The target is the bacterial ribosome maturation factor RimM: MGVHEAKAYVGSLCEITWKDRAGNTHVTLATIEDARYVPLYGAYLITDAEDIRLDQVVAIQVAEVAMQKAA

The starting nanobody, numbered sequentially along its chain: EVQLQASGGGLVQAGGSLRLSCAASGSNFDMYMSAWYRQSPGKERELVAKSSGTRTSYADSVKGRFTISNDAAKNTVDLQMNSLKPEDTAVYYCNAIFRLLDTGSRKYVAVWGQGTQVTVSS

Folding the sequences together gives this model.
Amino acid sequence: MGVHEAKAYVGSLCEITWKDRAGNTHVTLATIEDARYVPLYGAYLITDAEDIRLDQVVAIQVAEVAMQKAA
Amino acid sequence: EVQLQASGGGLVQAGGSLRLSCAASGSNFDMYMSAWYRQSPGKERELVAKSSGTRTSYADSVKGRFTISNDAAKNTVDLQMNSLKPEDTAVYYCNAIFRLLDTGSRKYVAVWGQGTQVTVSS
């Protein structure tokens, strides 16, 4: 996924599926604040939880969150 | 069903401190994101502090004075409020996003706690 494609998610709460260097799969729930090329480091998702390298991202899906009704 | 219970509000003099606590109750859940909001009369509810993953963020008006923290063993999210000012007077609400573990799918639910009043006198 390229930076321009990832920018479509800016402002959305997403499930971000990514693989670490050891090949383990992770799912991070985060609001994507930006997607950009960081000089000397490469392309990243900038989120409110952690920054994730775009080359490690497997999928981005907008999270569906239901509001729990008051009792 | 998951419930959030906010507590710790009260009356305090300017310069004082309060610690708000928000406790999650229920079964078969993970808590992912938590936040404290506040609302003064005639104003919109505003975000005060947020905890997500390994990061925290704060409204500019409370940076350096307020600290959000989580205790996974107690399923609580706390807001330590120091150097309180009259402008901090508001009803404080906690909010969190939970994943329900007893389903086979990734379903999230957002839950609000009832408000707790904080009043700061000069």

All structures and effects on binding described here were predicted by computation rather than measured.

## Mutant 1: I97L and R106F

This CDR3 pair was predicted to be tolerated. L97 traded faint contact with target L13 and L29 for packing against V65. F106 moved to target A66 and gave up the salt bridge to E15, but binder K107 formed one instead, perhaps compensating. The starting design remained the running best.

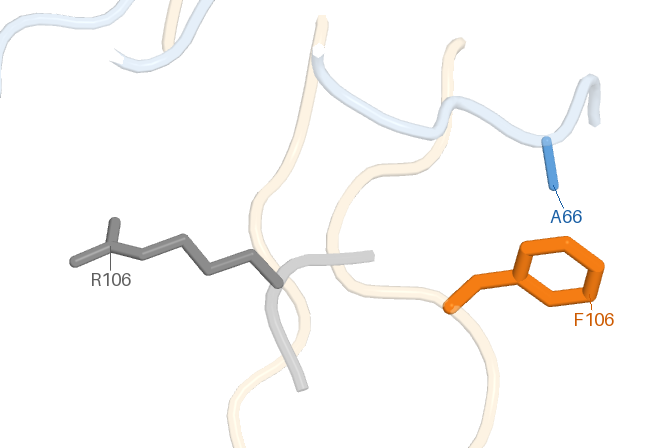
R106F beside target A66, with the old binder laid onto the new pose (old side chain gray, new orange, target blue). Only one of the repeated predictions is pictured each time, with dashes for its possible hydrogen bonds; the discussion ignores those that don't recur across predictions.

## Mutant 2: R55S

R55S, in CDR2, was predicted to destabilize the complex. The arginine had hydrogen-bonded to the target's T47 backbone, lain against D48, A49 and E50, and formed a salt bridge with D51. The mutant could not be placed reliably, but serine probably lacked the reach and charge for this acidic loop.

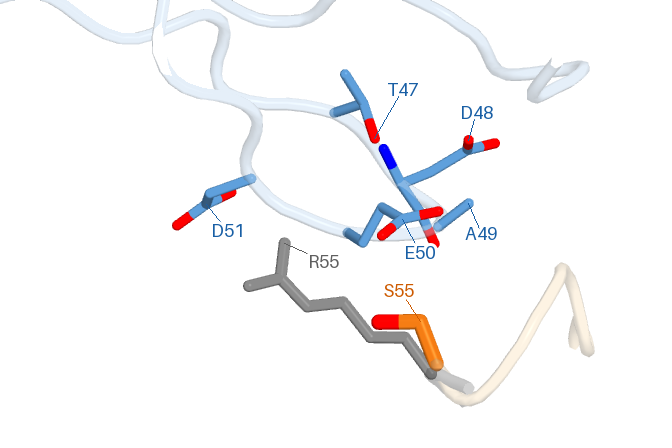
R55S laid onto the earlier pose, with target T47 through D51.

## Mutant 3: S52E

The CDR2 substitution S52E was computed to be highly unfavorable. Serine had sat against target D48 and A49, where a larger, negative side chain could bring both crowding and repulsion. No dependable structure emerged to check this.

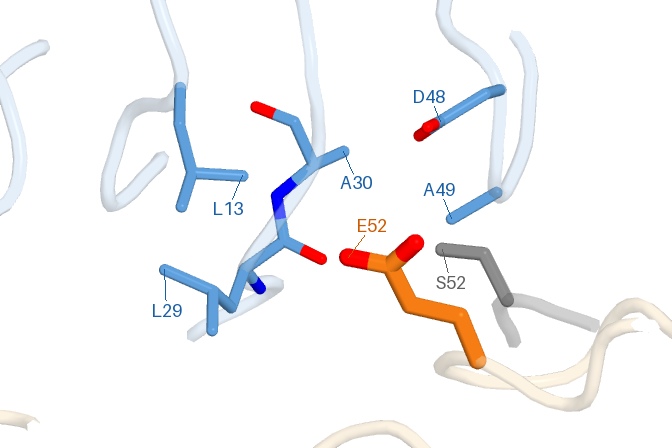
S52E with target L13, L29, A30, D48 and A49.

## Mutant 4: M33R and G53M

Together, M33R in CDR1 and G53M in CDR2 were predicted to be damaging. R33 exchanged packing on target L13 and L29 for a hydrogen bond to T31 and a salt bridge to D48, while M53 found no lasting partner. Polar contacts may have been a poor replacement for hydrophobic ones, though neither substitution was tested alone.

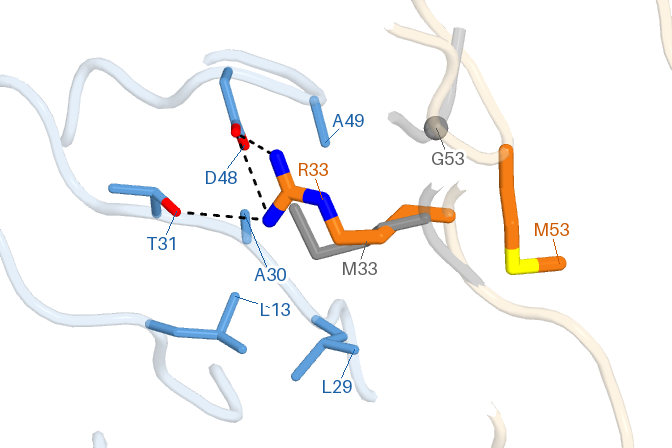
M33R and G53M with target L13, L29, T31, D48 and A49.

## Mutant 5: V109I and V111T

V109I and V111T in CDR3 were computed to be neutral and were not kept. Both valines had rested on target Q68. Isoleucine preserved that contact and threonine only grazed it, suggesting that close packing at binder position 111 was dispensable.

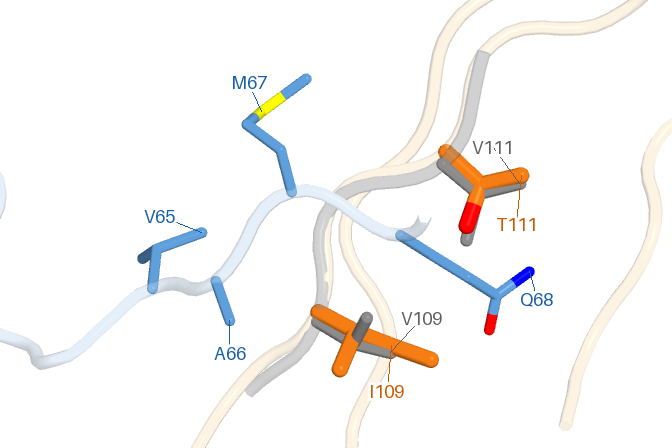
V109I and V111T along target V65 through Q68.

## Mutant 6: G53I and R55L

Combining G53I and R55L was predicted to destabilize the complex severely, and no convincing binding mode was found. Leucine could not reproduce arginine's salt bridge to target D51, and isoleucine added bulk where glycine had skimmed target A49. Either could have contributed.

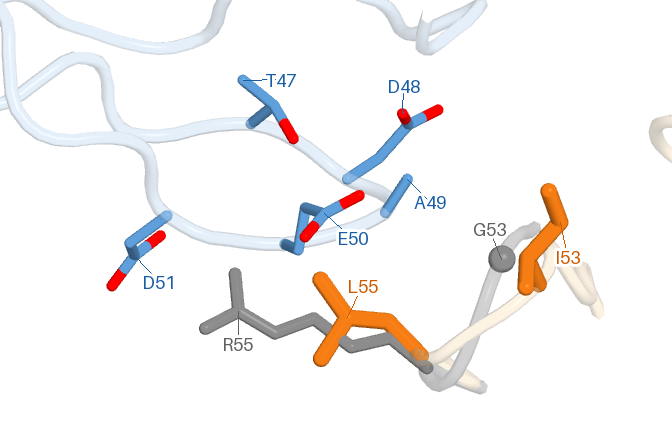
G53I and R55L laid onto the earlier pose, with target T47 through D51.

## Mutant 7: Y32Q

Y32Q in CDR1 was predicted to be advantageous and became the running best. Glutamine lay against target L29, as tyrosine had, so its own contacts did not explain the gain. Binder S52 switched from packing on target D48 to hydrogen-bonding with its backbone, suggesting an indirect effect.

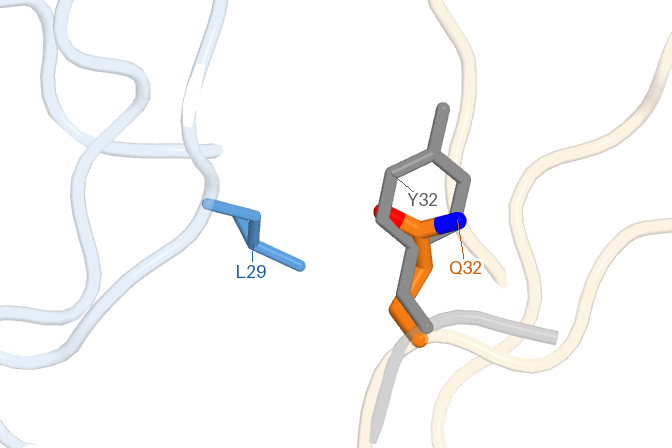
Y32Q next to target L29.

## Mutant 8: Q32L and I97G

On the new running best, Q32L with I97G was predicted to be very damaging. The mutant's placement was uncertain. Binder Q32 had touched target L29, and I97 had lightly brushed L13 and L29. Glycine might have left a cavity or loosened CDR3, but the two effects could not be separated.

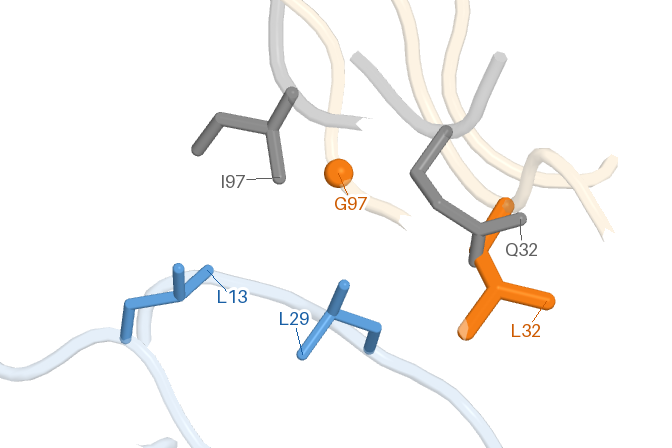
Q32L and I97G with target L13 and L29.

## Mutant 9: Y108K

Y108K in CDR3 was computed to be strongly unfavorable. Tyrosine had hydrogen-bonded to target E15, packed against E15, L29, A63 and V65, and paired its backbone with A66. No trustworthy pose resulted. Although lysine's charge complements glutamate, it presumably could not replace the ring on this largely nonpolar surface.

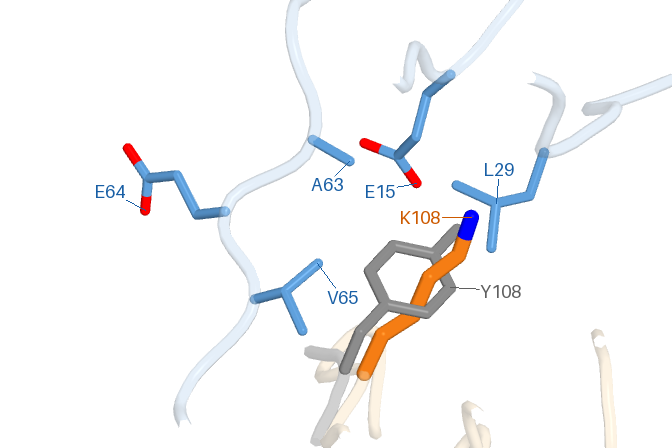
Y108K laid onto the earlier pose, with target E15, L29 and A63 through V65.

## Mutant 10: S52Y and T54W

These CDR2 substitutions were predicted to destabilize the complex. Y52 reached target L29 and A30 and bonded to the L29 backbone, but the original hydrogen bonds to the D48 and A49 backbones disappeared. Binder M33 also lost target L29. The aromatic pair may have been too bulky here.

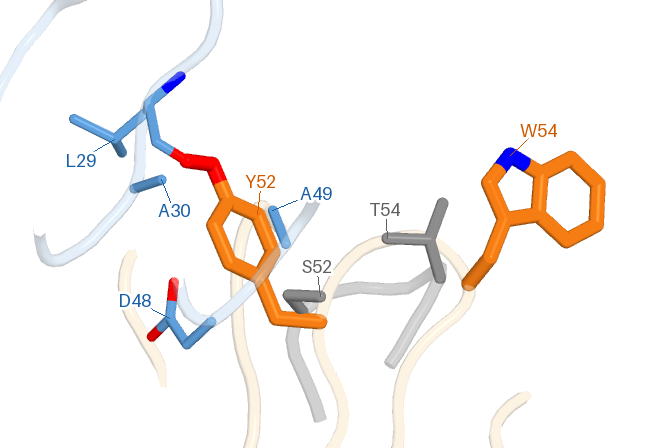
S52Y and T54W with target L29, A30, D48 and A49.

## Mutant 11: A110E

A110E in CDR3 was predicted to be tolerated, leaving the running best unchanged. Like alanine, glutamate packed against target M67 and made backbone hydrogen bonds with A66 and Q68. Such main-chain pairing probably depends little on the side chain.

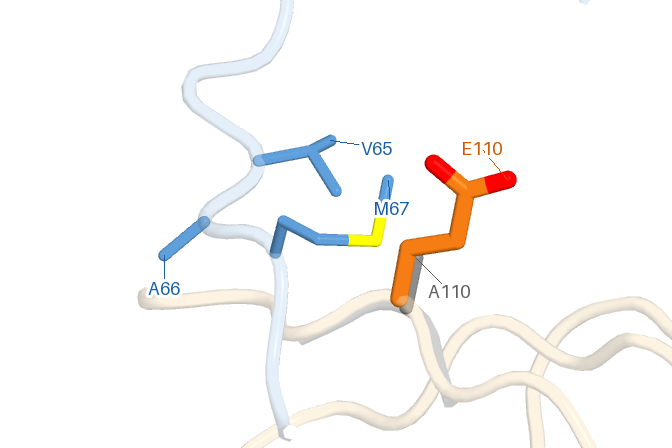
A110E alongside target V65, A66 and M67.

## Mutant 12: Y108I

Y108I was computed to be unfavorable. Isoleucine retained the backbone pairing and most of the packing but lost the hydrogen bond to target E15. Binder R106 and M33 also lost packing, while R99 gained a salt bridge to target E15. Hydrophobic bulk alone apparently could not match tyrosine's ring and hydroxyl.

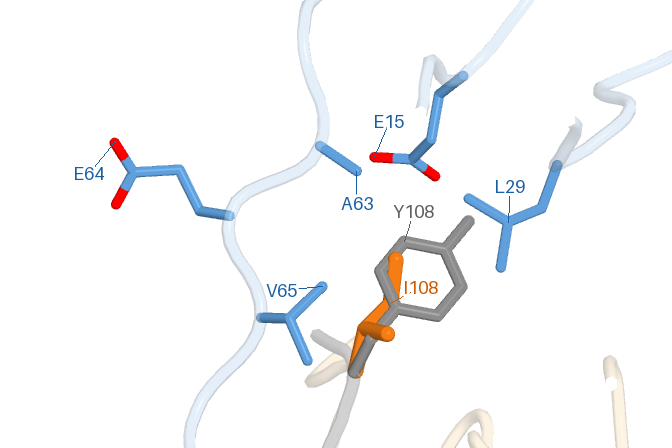
Y108I with target E15, L29 and A63 through V65.

## Mutant 13: R106K and V109L

No real change was predicted for R106K with V109L, and neither was carried forward. K106 still touched target E15 but without a salt bridge, and L109 contacted target A66 as well as Q68. Again, the salt bridge from binder position 106 looked optional.

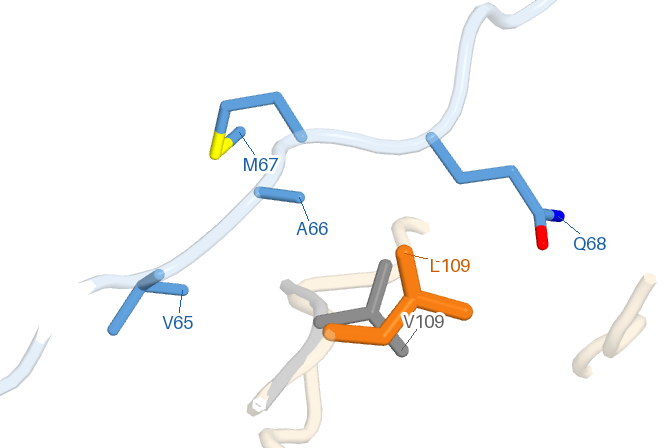
V109L beside target V65 through Q68.

## Mutant 14: S52K and A110V

S52K plus A110V was predicted to be damaging. K52 gained a salt bridge to target D48 but lost the hydrogen bond to its backbone, and binder M33 came off target L29. V110 kept its backbone pairing and added target V65, making lysine's size the likelier, though unproven, cause.

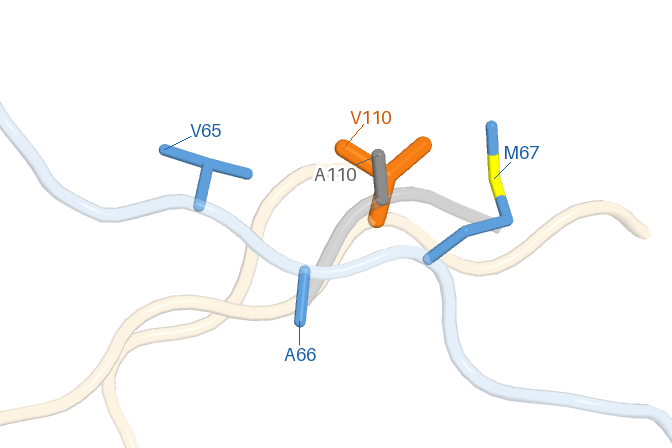
A110V with target V65, A66 and M67.

## Mutant 15: T54S

The CDR2 substitution T54S was computed to be neutral and was not adopted. Serine lost threonine's hydrogen bond to the target's A49 backbone, and binder S52 reverted to simple packing on target D48. Neither hydrogen bond appeared essential.

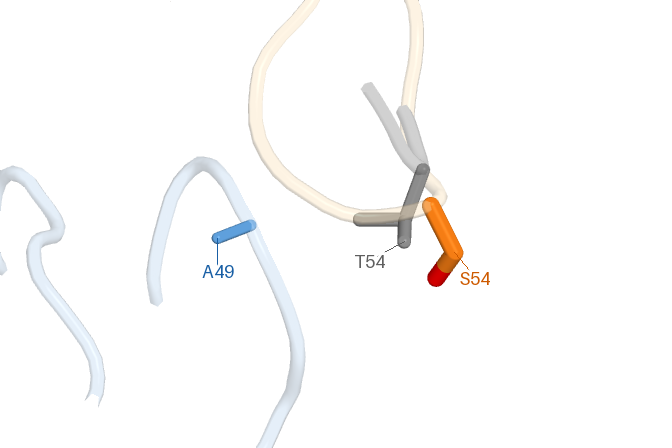
T54S near target A49.

## Mutant 16: R55Y

R55Y was predicted to destabilize the complex. Tyrosine touched only target A49, losing the links to T47 and D51, and binder S52 and T54 lost their hydrogen bonds too. A long, positive side chain here seemed to hold CDR2 against the acidic loop.

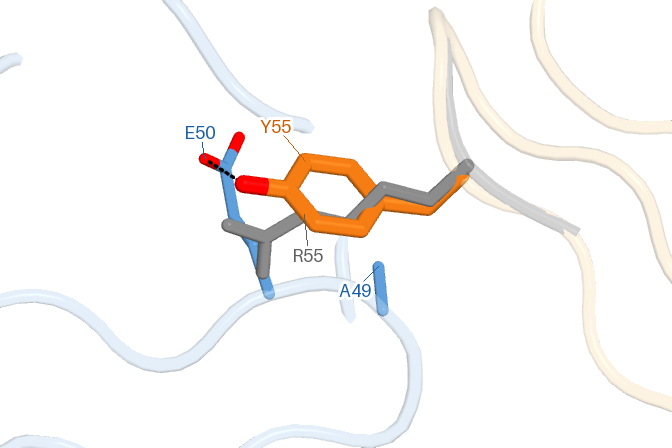
R55Y with target A49 and E50, the old binder laid onto the new pose.

## Mutant 17: R55K and R106Y

R55K with R106Y was predicted to stabilize the complex, and both joined Y32Q in the running best. Lysine preserved the bonds to target T47 and D51, while Y106 left target E15 and V27 for A66. Binder I97 gained packing on target L29 as M33 lost it. These contacts did not reveal which substitution helped.

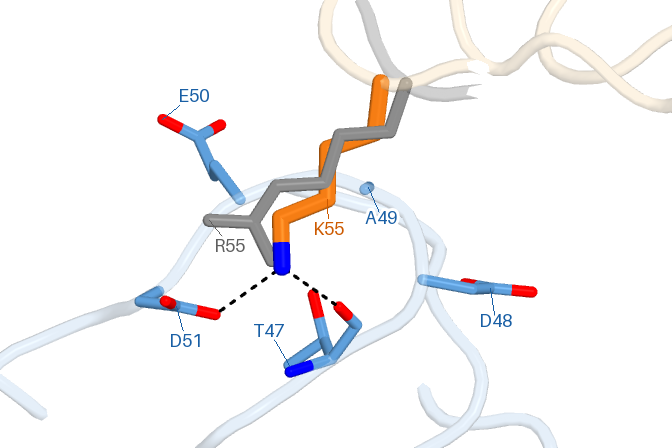
R55K against target T47 through D51.

## Mutant 18: S52A and L100Y

S52A in CDR2 with L100Y in CDR3 was computed to be favorable and became the running best. A52 stayed against target A49, and binder M33 gained packing on target L13, L29 and A30. Neither L100 nor Y100 contacted the target consistently. Alanine may have let the binder settle closer, although an indirect contribution from Y100 remained possible.

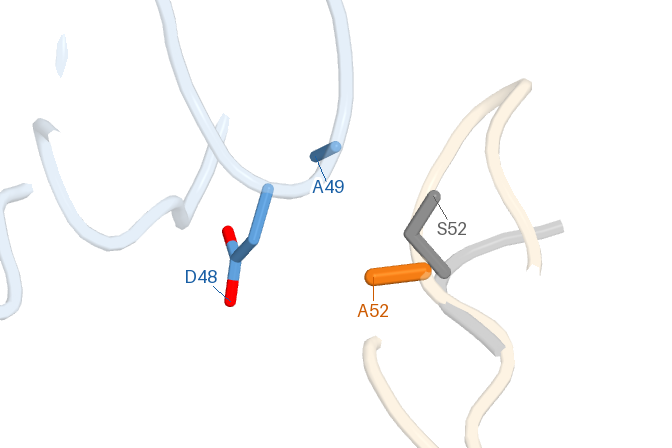
S52A with target D48 and A49.

The overall best carried Y32Q, S52A, R55K, L100Y and R106Y. It had a confidently modelled interface and was predicted to be far more favorable than the start: EVQLQASGGGLVQAGGSLRLSCAASGSNFDMQMSAWYRQSPGKERELVAKSAGTKTSYADSVKGRFTISNDAAKNTVDLQMNSLKPEDTAVYYCNAIFRYLDTGSYKYVAVWGQGTQVTVSS

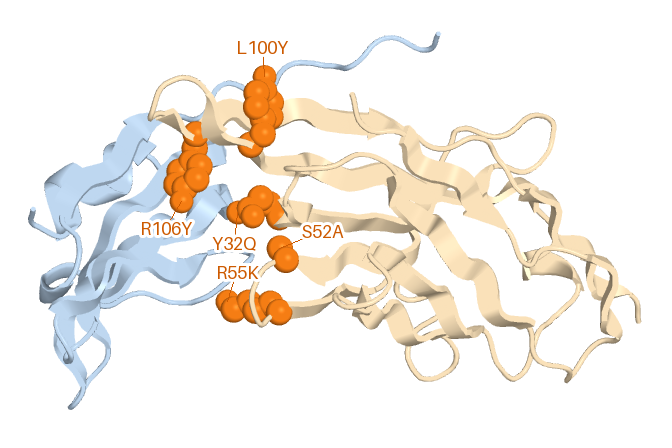
The final complex, with the target pale blue, the binder pale orange and the substituted side chains as orange spheres.

Against RimM, the predictions favored two binder anchors: lysine or arginine at 55, reaching target T47 and D51, and tyrosine at 108, bonding to target E15 while covering L29 and V65. Around these, they favored a small residue at binder position 52 and, less certainly, hydrophobic residues at 33 and 97 near target L29. Binder position 110 paired with target A66 and Q68 through its backbone and, like 106, 109 and 111, accepted other side chains.

The predictions argued against removing the positive charge at binder position 55, replacing Y108, or putting large side chains at 52 through 54, even when those offered a new salt bridge or extra packing.